# Fitting a helical minibinder to adenylyl-sulfate kinase

The target is a bacterial adenylyl-sulfate kinase, an enzyme of sulfate assimilation.

Target sequence: MVVWLIGLSGSGKTTLANEIVKNINKKNRNTILIDGDMIREIFNNDLGYSMDDRLLNAQRICQLGKLLDKQGVNVVCAILSIFPETRAWNRENIENYYEVYIDTPIEVLIERDSKGLYSKFKRGEISDVAGMDIKFPIPNKADLVIKNISSKKAFLKFSKPIIDKILES

Starting binder, 77 residues: GVKKALKDVKKALKDLDKLIKKTKNKQHKKAMKKIKDFVKKSIKGMSKDMSDKEKKEFYKLLAGIVKLVIKQLSKQN

Computed backbone of the complex, before any changes:
């Protein structure tokens, strides 16, 4: 199964992905965690951050997810996902696809700013931040929508329905 | 180019073979062998109609899947 965890930077997608993979590994199931930085490193950092390069990186993740699913390996992807066409491709082309949107309002992310990303953007130290100067197309066909607006403990409980979905596949 | 991308796949497969030999987890070992066989078959069955650009990207994907399996499943041994 491919689980596609969609969210803006700081939304909690990596935290939730790690919780899911941790619990699946206790069940001795073949499960791989993917995030965008890991994939860039695996491909020897041959892509930059232009929109064309971001699309190619997203397409690589889609292709890897499909190939691993066909081999009976579960994949949990913690993905920003700014290309709706790649989500549509996944729904059409990946047999065991489960899409999760982590809906953390941008105002909450700016206030939390746990990685200093939004502050650096406001100071002009970086550009090309989704939800700021790059459009983030909100998923409208997600199988599960999670609100990350309360405690970390409450947020991590959403791992259970996702784990159950992986174990049923 | 294409030749370097294929060389990178072959290197990754060699590293996967080493990891398979020392892997004790039965489910991980099975998954690694499946990925190895899939990648080998994909190299042999490559379409003649692919452009050099398409071949290069496909070899990069094959190397990527092997490296990802090595990285993720070696942590869980």

The site comprises the target's N28–N30 loop, the T31–I34 strand and neighbouring helices, including the stretches M38–F43 and L56–Q71. The binder faces it with helices 2 and 3. Below, residues belong to the binder unless assigned to the target. All structures and binding effects come from computation, not experiment.

## Helix 3 and the target's helices

The first candidate is K60M/I65W. K60 lies against target F43, near target R60, and forms a salt bridge with target D46; I65 contacts target L64, L67 and L68. This binder is predicted to bind far more weakly than the start, which remains the working design. No reliable pose emerges, so a lost charge pair and excess bulk are only possible explanations.

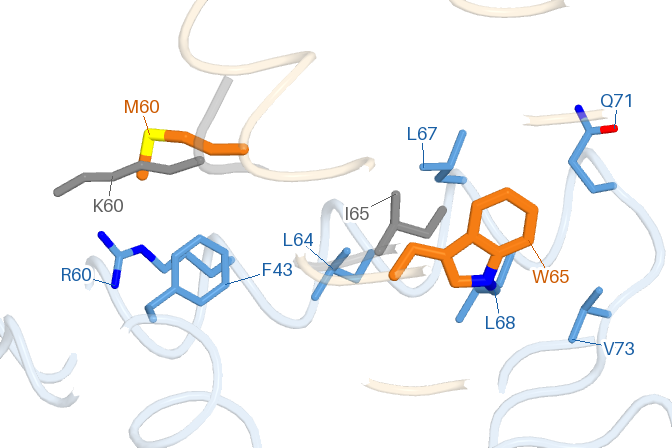
K60M/I65W near target F43, R60, L64, L67 and L68, with old side chains gray, new ones orange and target residues blue. Only one of the repeated predictions is pictured each time, with dashes for its possible hydrogen bonds; the discussion ignores those that don't recur across predictions.

I65W/Q76S pairs the same tryptophan with replacement of Q76, which touches target N25 and hydrogen-bonds to the backbone of target T31. The computed verdict is greatly reduced binding. W65 retains the leucine contacts and reaches target Q71, but S76 has no stable partner, and Q27 loses its backbone hydrogen bond to target N30. Tryptophan is the shared suspect, although it is never tested alone.

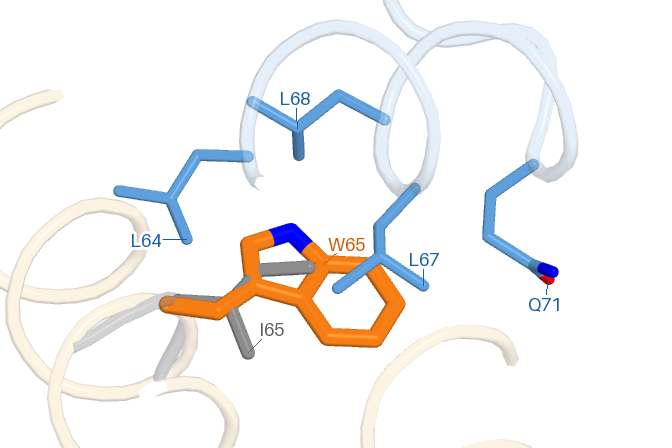
I65W beside target L64, L67, L68 and Q71.

E57I/K67R alters a salt bridge to target R60 and a contact with target I42, respectively. The variant is dropped, with much worse predicted binding. I57 makes no lasting contact, R67 only grazes target I42, and the contacts of N25 with target N28 and K60 with target F43 disappear. Losing the charge pair plausibly contributes.

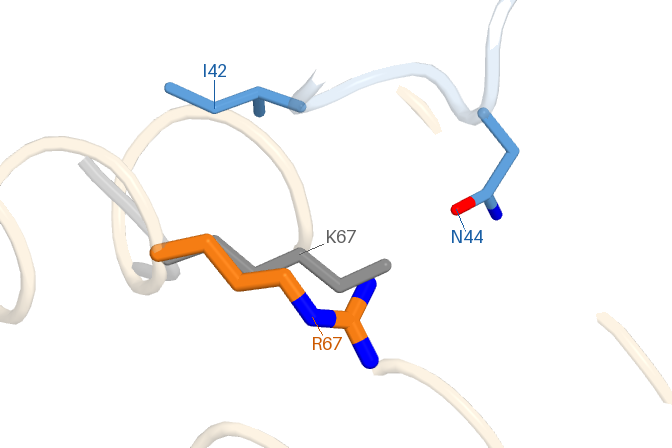
K67R beside target I42 and N44.

In L61F/Q72E, the original leucine sits among target F43, R60, Q63 and L64, while the glutamine contacts target I32, L33 and M38 and hydrogen-bonds to the target L33 backbone. Modelled binding deteriorates sharply. F61 keeps only target Q63 and L64, and E72 loses the hydrogen bond, although L68 gains target I42. The ring may fit poorly, and glutamate cannot replace an amide as a hydrogen-bond donor.

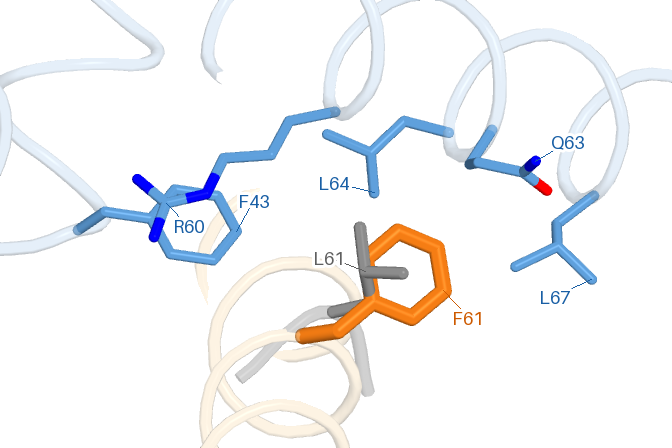
L61F among target F43, R60, Q63, L64 and L67.

## Helix 2 and position 61

Q27T/K34T changes Q27, which rests on target N28 and bonds through its backbone to target N30, and K34, which brushes target Q71. This binder is expected to bind about as strongly as the working design and is not adopted. T27 adds a hydrogen bond to target N28 while Q76 loses its bond to target T31, perhaps an even trade.

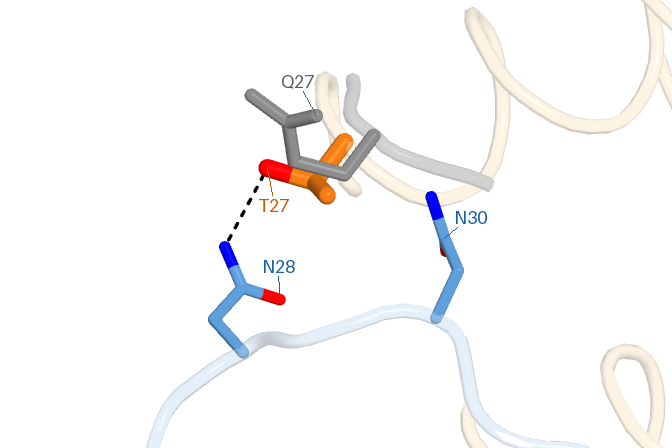
Q27T beside target N28 and N30.

L61I reshapes the side chain facing target F43, R60, Q63 and L64. The verdict is improved predicted binding, and the mutation enters the working design. I61 keeps these neighbours except target L64. The contacts do not explain the gain, though isoleucine's earlier branch may fit the surface better.

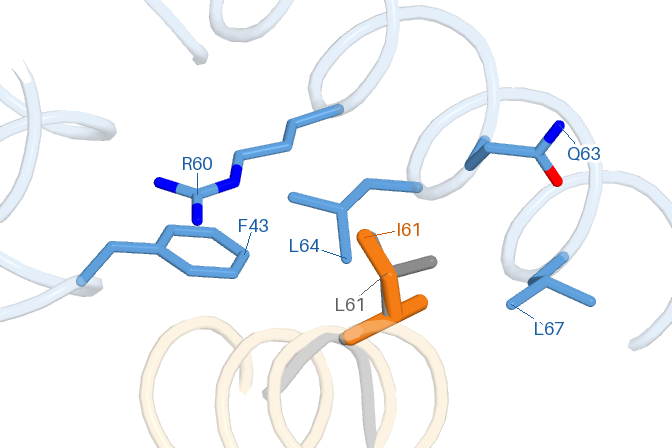
L61I among target F43, R60, Q63, L64 and L67.

K34R replaces a lysine that now lies against target Q71 and hydrogen-bonds to its backbone. The variant is predicted to bind better and is kept. R34 makes the same contacts, so any advantage may lie in the way its broad guanidinium group meets a backbone carbonyl.

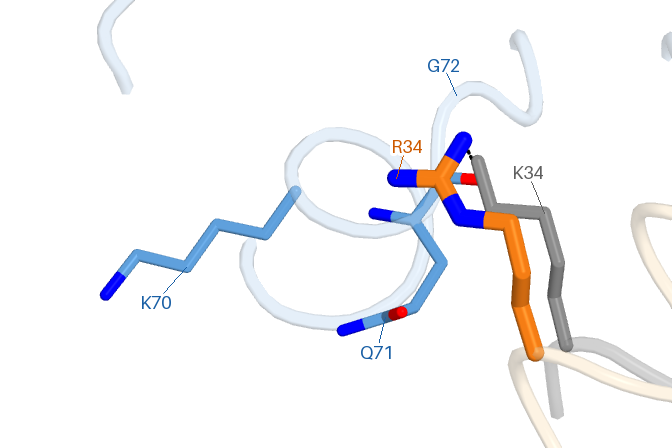
K34R beside target K70, Q71 and G72.

R34K/I61V reverses that change opposite target Q71 and shortens the isoleucine touching target F43 and R60. Computed binding falls steeply, so R34 and I61 stay. K34 scarcely reaches target Q71, and V61 retains only target F43. The loss exceeds the earlier gain from arginine, suggesting that valine also costs something.

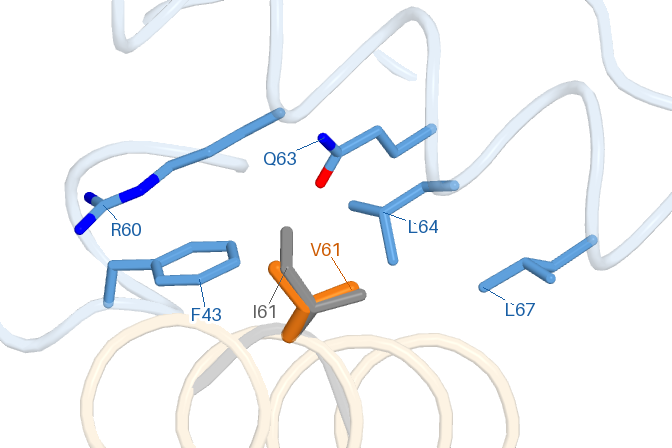
I61V among target F43, R60, Q63, L64 and L67.

## The target's loop and nearby surfaces

Q27N/G64A changes the glutamine at target N28 and N30, and a glycine that hardly meets target I42, F43 and L64. This binder is predicted to bind more strongly, and both mutations are carried forward. N27 bonds to the target N28 backbone while keeping its own backbone bond to target N30, and A64 settles against target F43. Alanine also favors helices, but the two contributions cannot be separated.

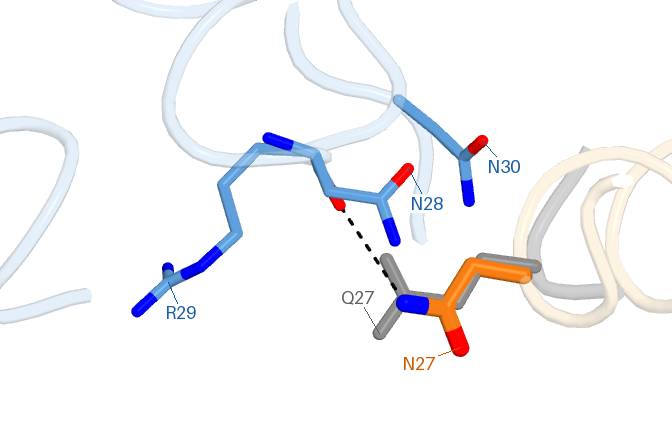
Q27N beside target N28, R29 and N30.

N25K/L73F replaces a loop asparagine hydrogen-bonded to target N28 and a helix 3 leucine touching target N30. The modelled verdict is improved binding, and both join the working design. K25 only skims target N28, while F73 spans target N30 and I32. N27 gains a hydrogen bond to target N30, and R34 loses its bond to target Q71. The ring's wider coverage may help, though it is not tested separately.

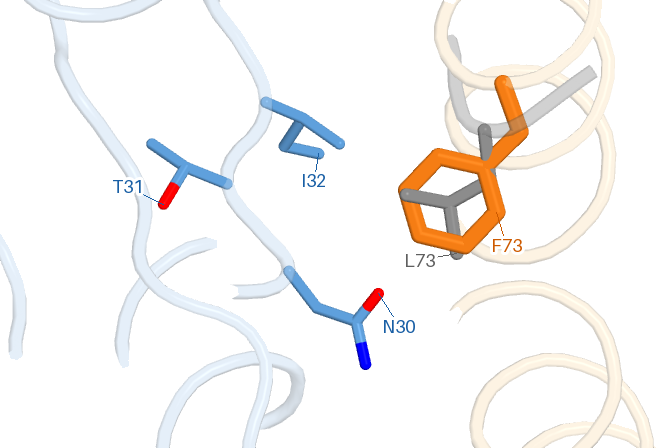
L73F beside target N30, T31 and I32.

## Along the target's leucine-rich helix

R34A/I61T removes an arginine that now bonds to the target K70 backbone and touches target Q71, along with the isoleucine on target F43 and R60. The variant binds worse in the prediction and is discarded. A34 and T61 make only glancing contacts, consistent with lost reach at one position and lost nonpolar surface at the other.

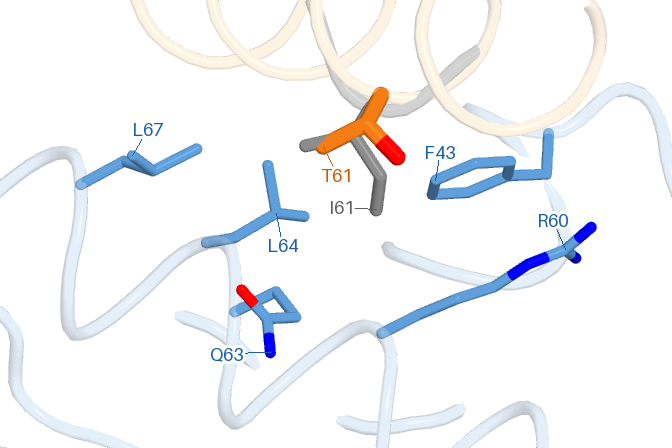
I61T among target F43, R60, Q63, L64 and L67.

I65L exchanges isomers against target L64 and L67. Predicted binding holds roughly steady, and I65 stays. L65 also reaches target L68, while R34 loses its bond to target K70. This hydrophobic patch apparently accepts either shape.

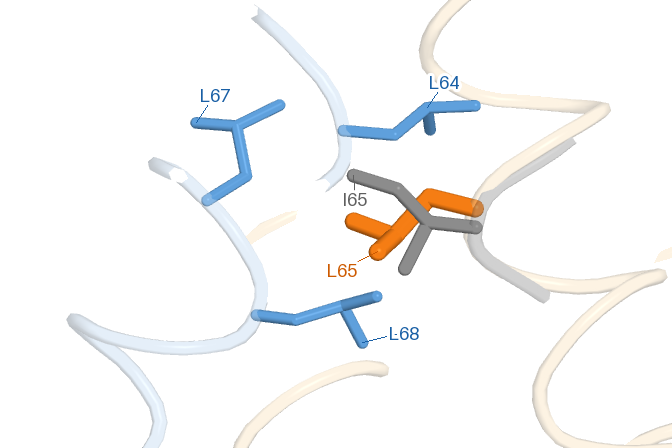
I65L facing target L64, L67 and L68.

V69L enlarges a residue that only brushes target L68. This binder is computed to bind about as well as the working design, which keeps valine. L69 merely grazes target I32 and V73, suggesting that neither side chain contributes much to the interface.

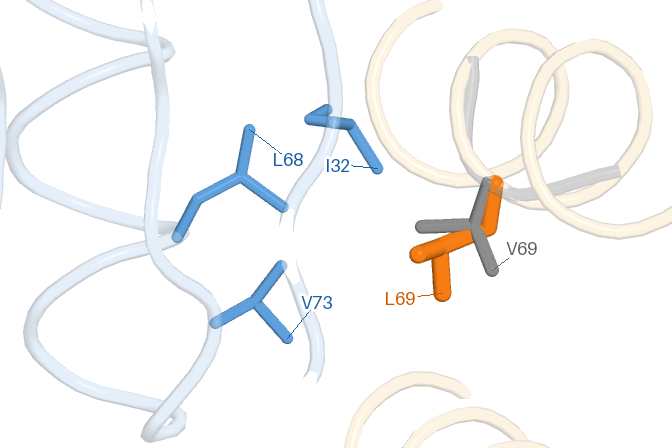
V69L near target I32, L68 and V73.

## The target's strand and helix end

F38S/Q72V replaces the ring on target Q71 and the glutamine that lies along target I32 and L33, bonding to the latter's backbone. The predicted verdict is reduced binding, and the pair is set aside. S38 touches and hydrogen-bonds to target Q71, but V72 keeps only target I32. The new bond may not repay the loss of the ring and the bond to the strand.

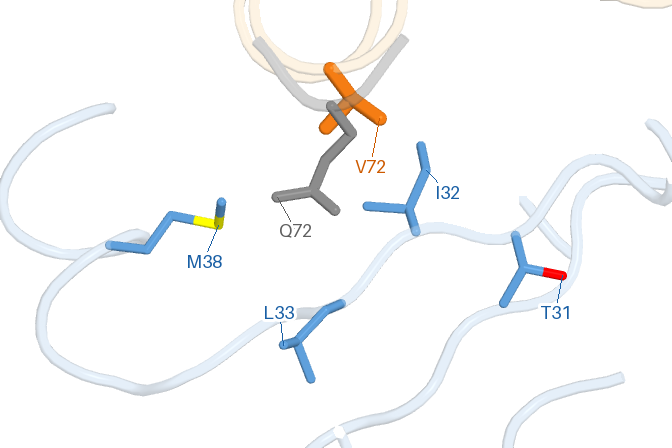
Q72V beside target T31, I32, L33 and M38.

R34W puts an aromatic ring in place of the arginine at target K70 and Q71. The variant is dropped, since modelled binding is far worse. W34 hardly meets target Q71, and N27 loses contacts with target N28 and N30. The rigid ring probably cannot reproduce arginine's hydrogen bond and may displace helix 2.

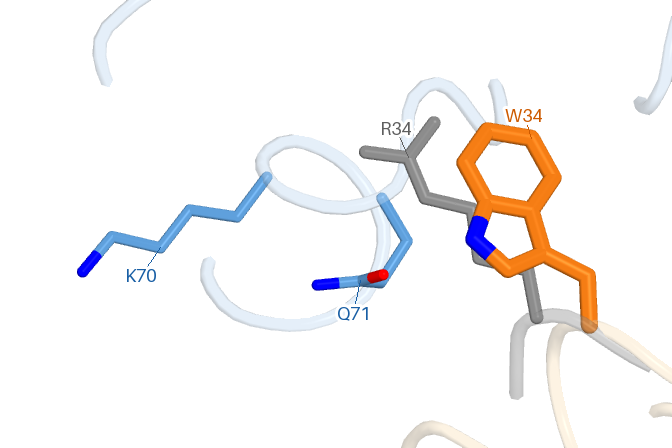
R34W beside target K70 and Q71.

Q76H changes the residue that touches target N25 and bonds to the target T31 backbone. Expected binding stays about level, and Q76 is retained. H76 loses the bond and only skims target N25, while V69 replaces F73 against target I32. This hydrogen bond near the binder's end thus appears dispensable.

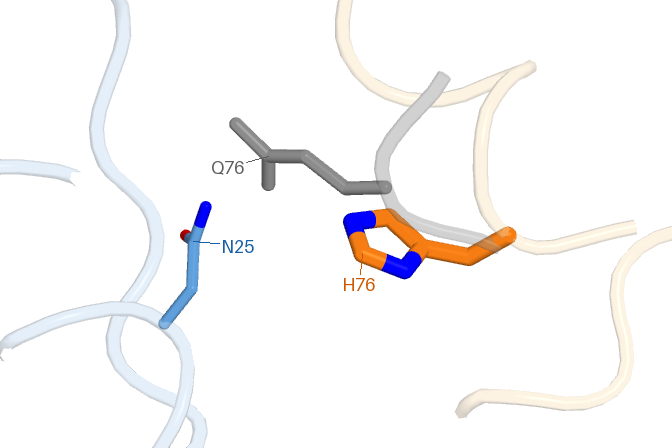
Q76H near target N25, with the old binder superimposed on the new pose.

F38G/L68F removes the ring on target Q71 and enlarges a leucine nestled among target I34, M38, I39, I42 and L64. This binder is predicted to bind far more weakly and is rejected. F68 retains only target M38, G38 scarcely meets target Q71, and R34 loses its hold on target K70 and Q71. Phenylalanine may not fit the pocket, and glycine may loosen helix 2; either could contribute.

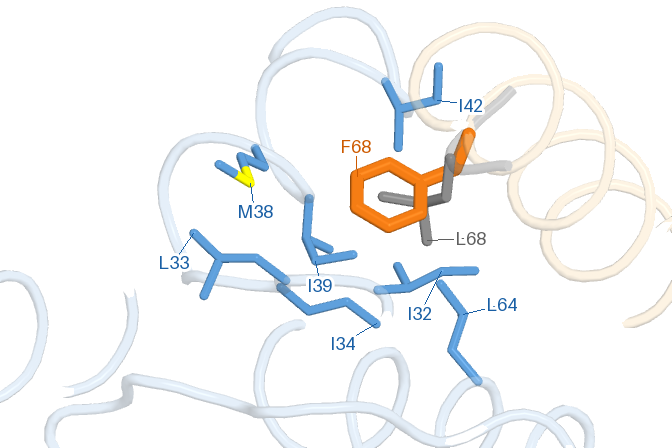
L68F among target I34, M38, I39, I42 and L64.

## The whole interface

The best design carries N25K/Q27N/K34R/L61I/G64A/L73F and is predicted to bind far better than the start, with a confidently modelled interface.

Final sequence: GVKKALKDVKKALKDLDKLIKKTKKKNHKKAMKRIKDFVKKSIKGMSKDMSDKEKKEFYKILAAIVKLVIKQFSKQN

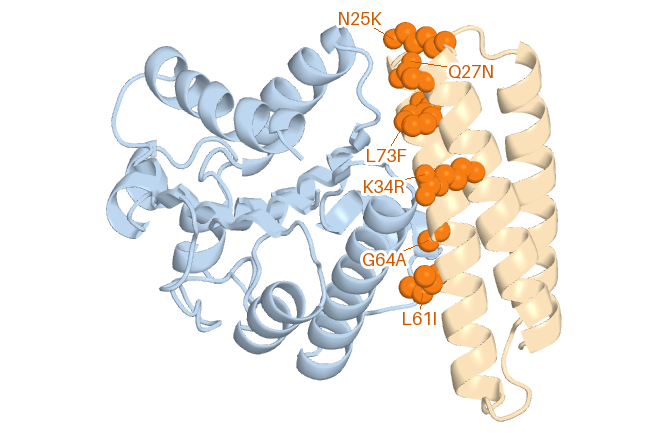
The final complex, with the target pale blue, the binder pale orange and side chains that differ from the start as orange spheres.

The predictions favor a helix 3 whose centre presents aliphatic side chains: isoleucine at 61, isoleucine or leucine at 65, and leucine at 68. Alanine at 64 and phenylalanine at 73 extend this surface, although each is supported only as part of a pair. Around it, they favor polar partners: arginine at 34 for the target's helix end, a hydrogen-bonding residue such as asparagine at 27 for its loop, and probably glutamine at 72 for its strand and E57 and K60 for its charges. Positions 69 and 76 tolerate the substitutions tried.

The clearest thing to avoid is tryptophan at 34. Paired mutations also argue against aromatic rings at 61, 65 and 68, smaller residues at 38 and 61, and removal of the salt bridges at 57 and 60 or the Q72 hydrogen bond.